A methionine in a loop of our target, a SLOG family protein from Anaerostipes, is a good place to begin, because both helices at the interface of our 66-residue starting minibinder lean on it. Every structure and binding effect here is computed, and none is measured.

Here is the target: MNHYVIIVSGGRDFKNEELLRRGLDQLLIKRNIMSFEFVSGRASGVDTLTEKYCKERNFKFTPFTIKRNRYGATAESIRSKQMVDYAKENGDRQILVAFWDGKSTRVDRFIAIANKMNFLVEKIIS

And here is the starting binder: MTRRERAEEHFKAAVRFARWLVAAKDSLTEEIRRQARQKIRETIREARRQGFYDLARQLEELLRRL

In silico complex, binder last:
Amino acid sequence: MNHYVIIVSGGRDFKNEELLRRGLDQLLIKRNIMSFEFVSGRASGVDTLTEKYCKERNFKFTPFTIKRNRYGATAESIRSKQMVDYAKENGDRQILVAFWDGKSTRVDRFIAIANKMNFLVEKIIS
Amino acid sequence: MTRRERAEEHFKAAVRFARWLVAAKDSLTEEIRRQARQKIRETIREARRQGFYDLARQLEELLRRL
């Protein structure tokens, strides 16, 4: 059985909890994914709502925090690498779900990384 | 974590998802429920092949409710 590690990314000002819940539910159901876990950061917005979503459904969730005190200017890149490495080490398959407003360069850059790593990318316009 | 321990966690994840599907079944279309049942049957067979009989039995119970 394939185990999926699903990274969820999006804006810190994202508030549409219903869109996130429906988007993640539909991903799992339509792709017929039975074995999975979620990964995100701990920022406001999408990250916080993903954690709430996982708690409500008792789904496994692993957060990765930006550690600016330890890593300074490279902290965001290090967190992104930690999430990619975790997904490669713990999943048979990897998905990036991006709640993207069409403007965020951070989300756009993560999409580019996911494509380079041959992750399945699901963009949800927010 | 050993290969067997990782496989056990993966089947536990499948049980958690199947529980959610049962709780939400009235909001699913007939097509989605049918596809979910087929995938659960496949997962039961995999769990039995790998010796996870308790987890397979839990999936069987959930399948009957879906």

That methionine is the target's M34. The binder meets it with A14 and F17 from helix 1, and with K39 and I40 from helix 2. Each variant makes one substitution in the best design so far, which we call the parent.

When E46P is introduced into the starting binder, predicted binding declines sharply. The glutamate, in helix 2, rests against the target's M1 and hydrogen-bonds to its backbone. With proline, the binder cannot be placed reliably on the target. Proline cannot make that bond and tends to disrupt helices, so either effect may contribute. We keep E46.

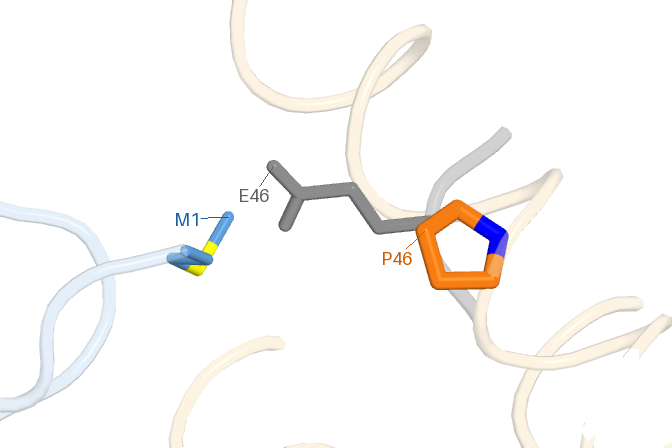
E46P is shown beside the target's M1, with the old side chain in gray, the new one in orange and the target in blue. Here and below, any dashes link polar atoms that lie close in one sampled model; the text goes by what most predictions agree on, which may be fewer bonds.

In this model, H10R appears to leave the binder better at binding the target. Like the histidine, this helix 1 arginine touches the target's H3 and makes a backbone hydrogen bond to S35. It also forms a salt bridge with the target's D92, which plausibly accounts for the gain in this setting. This variant becomes the parent.

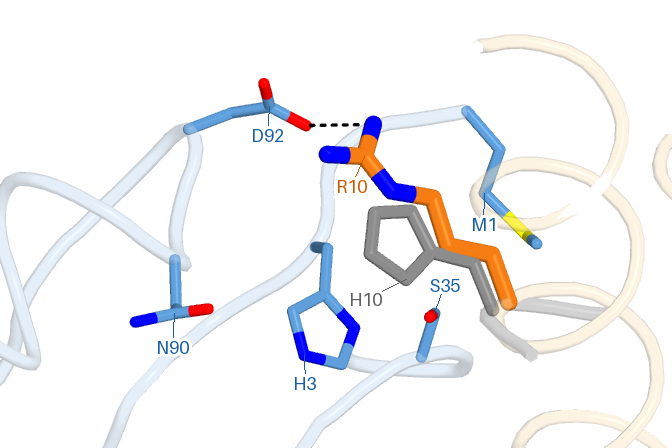
H10R is shown with the target's H3, S35 and D92.

Introducing R10Q greatly lowers the predicted affinity. Uncharged glutamine cannot form the salt bridge to the target's D92, but histidine had none either, and with no trustworthy bound structure, the contacts cannot explain so large a drop. R10 stays.

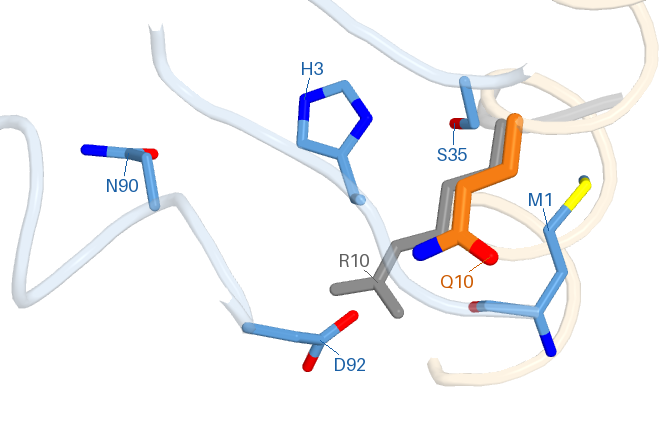
R10Q is shown with the target's H3, S35 and D92.

Following F17K, the binder is predicted to bind much more strongly. The phenylalanine, in helix 1, lies against the target's L28, I33, M34, F36 and F59. Lysine keeps all but F59 and adds hydrogen bonds to the backbones of L28 and I33, while the binder's W20 gains a contact with L28.

Why would a charged residue suit such a greasy patch? Probably because lysine's carbon chain can still lie against the hydrophobic side chains, while its amino group satisfies backbone carbonyls as a phenyl ring cannot. We carry K17 forward.

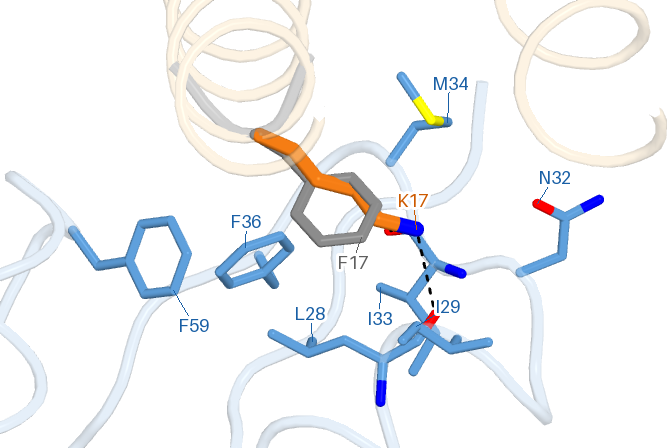
F17K is shown among the target's L28, I33, M34, F36 and F59.

As far as modelled binding goes, A13L is beneficial. This helix 1 position trades alanine's contact with the target's S35 for leucine's with K60, and the binder's R10 now rests against S35. Three hydrogen bonds involving backbone atoms disappear, from the binder's R10, A14 and R16 to the target's S35, M34 and N58, respectively. With so mixed a balance, the contacts offer no clear reason for the gain. L13 joins R10 and K17 in the parent.

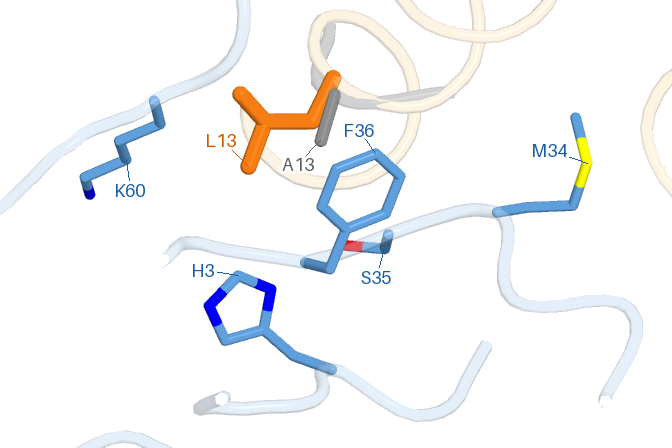
A13L is shown with the target's S35, F36 and K60.

When R16K goes into this parent, predicted binding holds steady. Both side chains are long and positive, and both reach from helix 1 to touch the target's N58, so the target presumably sees little difference. The parent keeps its arginine.

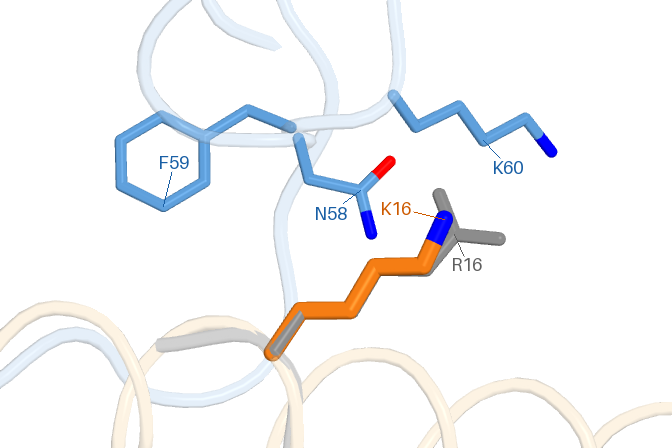
R16K is shown near the target's N58, F59 and K60.

In the model, I40L leaves the binder no better or worse at binding. In this parent, the helix 2 isoleucine only grazes the target's M34, and leucine does the same. Rearranging a side chain so lightly engaged seems to matter little, and I40 remains.

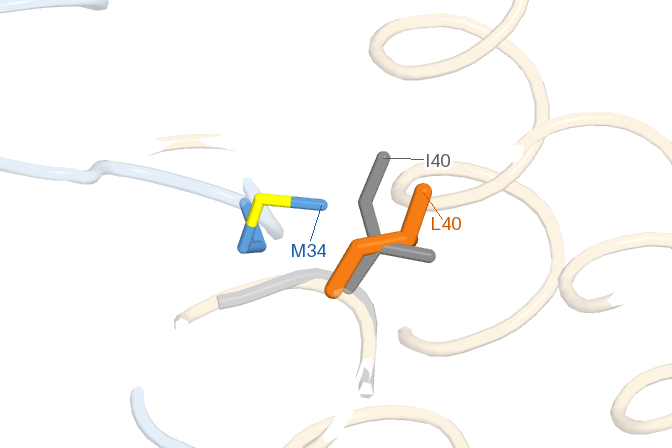
I40L is shown beside the target's M34.

Introducing Q35R keeps the computed affinity about where it is. The glutamine, in helix 2, just brushes the target's N32, whereas the longer arginine hydrogen-bonds to the backbone of the target's K30. That bond may only repay the cost of displacing water and pinning down a flexible side chain. We stay with Q35.

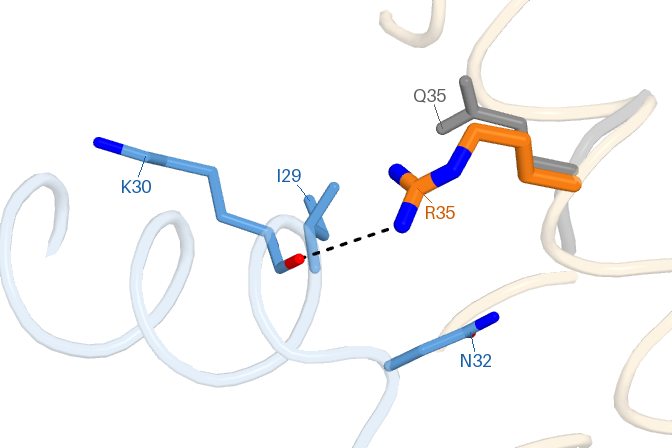
Q35R is shown with the target's I29, K30 and N32.

Following R16E, the binder is expected to bind about as strongly as before. Glutamate keeps the contact with the target's N58 and adds a hydrogen bond to it. Since arginine, lysine and glutamate all fare alike, charge seems unimportant opposite this neutral amide. The parent is unchanged.

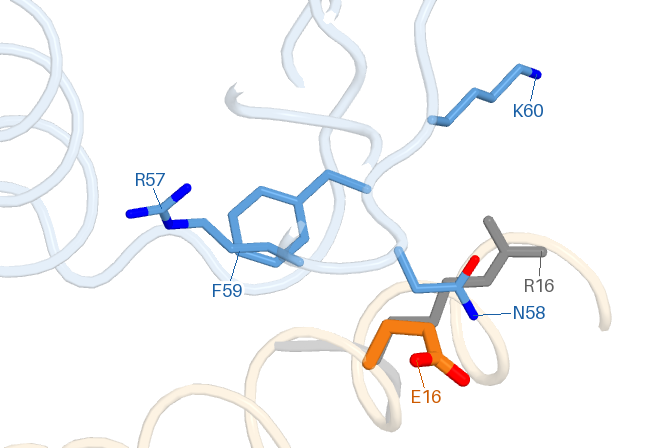
R16E is shown near the target's R57, N58, F59 and K60.

For predicted binding, R10A is neutral. In the current parent, the arginine touches the target's H3 and S35, hydrogen-bonds to the backbone of M1 and pairs with D92. Alanine gives up all of this and makes only a backbone hydrogen bond to S35. Perhaps, with K17 and L13 in place, the interface depends less on position 10. The substitution brings no gain, so R10 is retained.

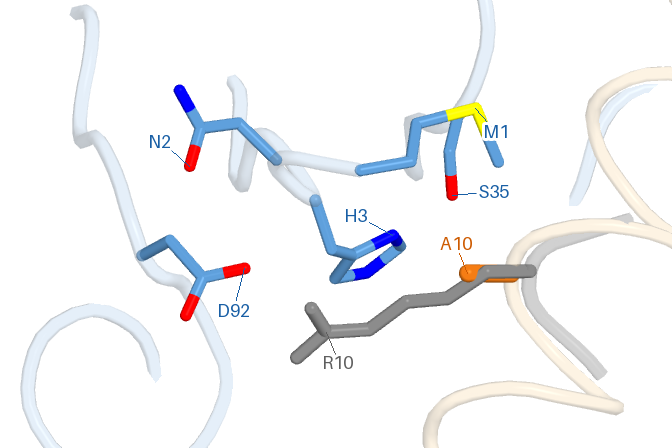
R10A is shown with the target's M1, H3, S35 and D92.

When we put A14S into the parent, computed binding stays level. The alanine, in helix 1, sits against the target's M1 and M34. Serine loses M1 but keeps M34 and hydrogen-bonds to its backbone, in what looks like an even trade between small side chains. We keep the alanine.

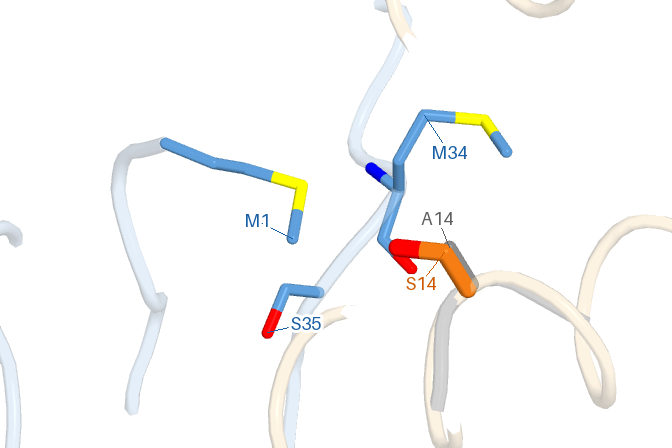
A14S is shown with the target's M1, M34 and S35.

In this model, A14L appears to make the binder far worse at binding the target. Leucine also keeps the target's M34 and loses M1, but its neighbours shift too. The binder's R10 gives up its hydrogen bond to M1 and its packing against S35, gaining hydrogen bonds with the target's S35 and N90, and the binder's L21 comes to touch M34. Given that alanine and serine both fit, leucine is probably too bulky and changes how helix 1 sits. A14 stays.

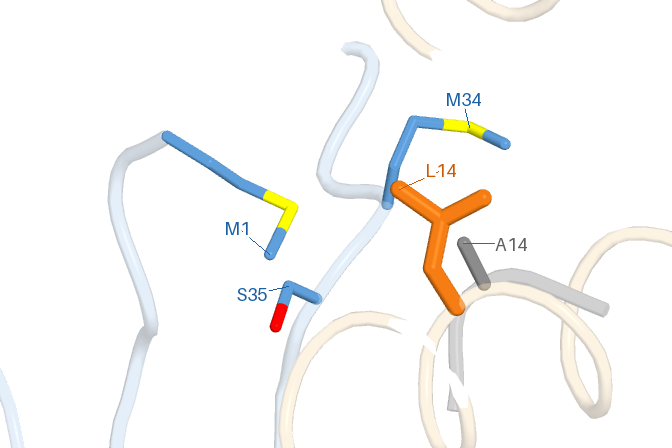
A14L is shown with the target's M1, M34 and S35.

Introducing K39Y preserves the predicted affinity. From helix 2, lysine lies along the target's N32 and M34. Tyrosine keeps both and reaches the target's R31 as well, while the binder's A14 regains its backbone-to-backbone hydrogen bond with M34. The extra contacts bring no evident benefit, which suggests that either side chain covers this loop adequately. The parent retains K39.

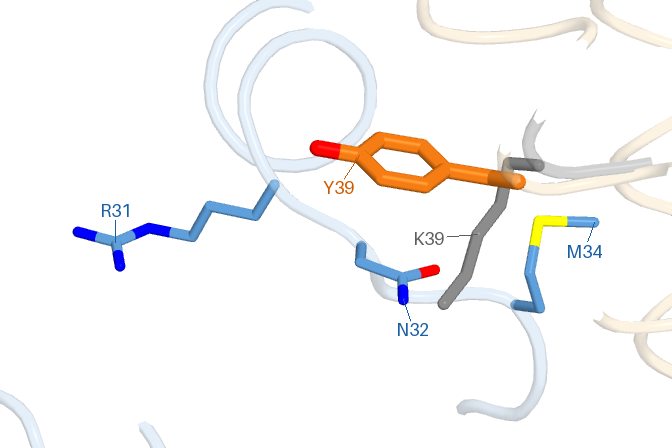
K39Y is shown with the target's R31, N32 and M34.

Following L13S, modelled binding is about as strong as before. Leucine's contact with the target's K60 goes, and serine instead touches S35 and hydrogen-bonds to the backbone of F36. The binder's A14 recovers its backbone bond to the target's M34 but loses touch with M1. So position 13 does not seem to need hydrophobic bulk, perhaps because polar contacts can stand in for it. We continue with L13.

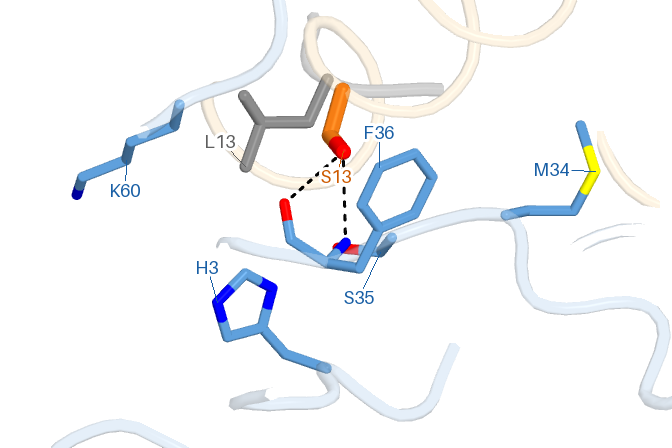
L13S is shown with the target's M34, S35, F36 and K60.

As far as computed binding goes, F11L makes little difference. Both side chains rest against the target's M1 from helix 1, and the binder's Q35 picks up a backbone hydrogen bond to the target's N32. An aromatic ring is apparently unnecessary for meeting this methionine. F11 remains in the parent.

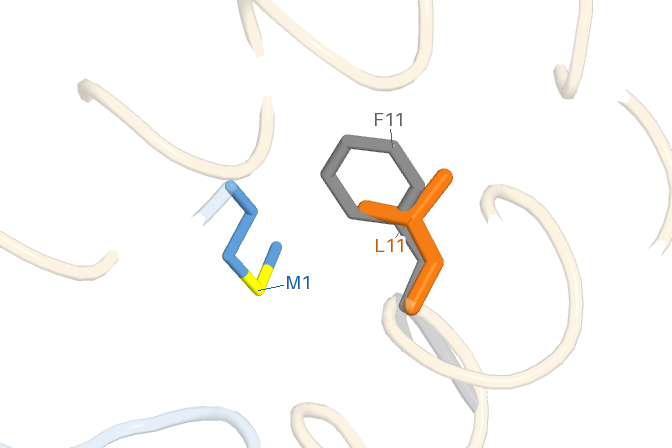
F11L is shown beside the target's M1.

When R10Q is introduced into the present parent, predicted binding holds steady. Glutamine still touches the target's H3 and S35, though it loses the salt bridge to D92 and the hydrogen bond to M1. Recall that the same substitution is very costly in the earlier parent. The two parents differ only by F17K and A13L, so one or both probably make the arginine dispensable. The parent stays as it is.

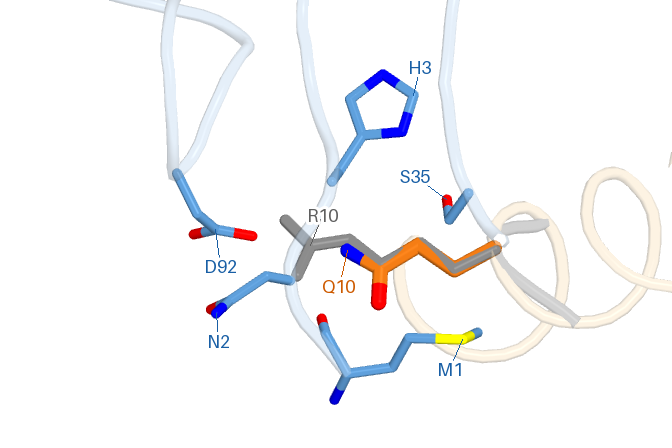
R10Q is shown in this parent with the target's M1, H3, S35 and D92.

Our best design, then, carries H10R, F17K and A13L. It is predicted to bind far better than the starting binder, with a confidently modelled interface.

Here is its sequence: MTRRERAEERFKLAVRKARWLVAAKDSLTEEIRRQARQKIRETIREARRQGFYDLARQLEELLRRL

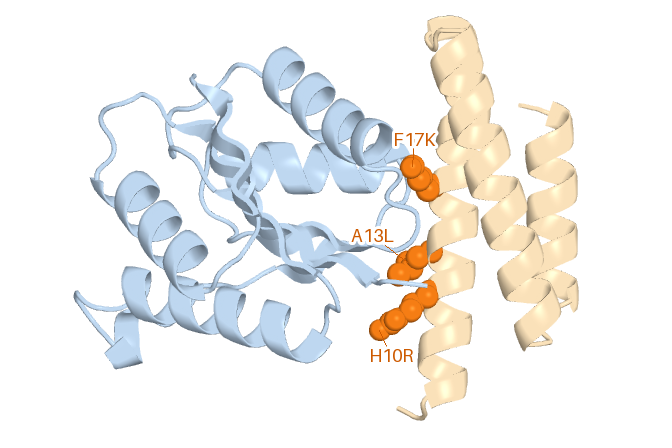
The whole final complex is shown with the target in pale blue, the binder in pale orange and the side chains that differ from the start as orange spheres.

So what does this target want from a binder? The predictions favor a helix laid across the patch around the target's M34, above all with lysine at binder position 17, where it combines hydrophobic contact with hydrogen bonds to the backbones of the target's L28 and I33. Nearby, the binder's W20 covers the target's D25, L28, I29, R57 and F59, and the binder's I32 meets I29, though no variant tests either position.

Elsewhere on the binder, the predictions favor a small residue at 14, either alanine or serine. At 13, leucine beats alanine, and serine does about as well as leucine. At 10, an arginine reaching the target's D92 helps in the early design, but alanine or glutamine serves once K17 and L13 are present. Positions 11, 16, 35, 39 and 40 accept the substitutions tried without gaining from them. What the predictions warn against is bulk at 14, proline at 46 in helix 2, and assuming that a substitution tolerated in one parent is safe in another.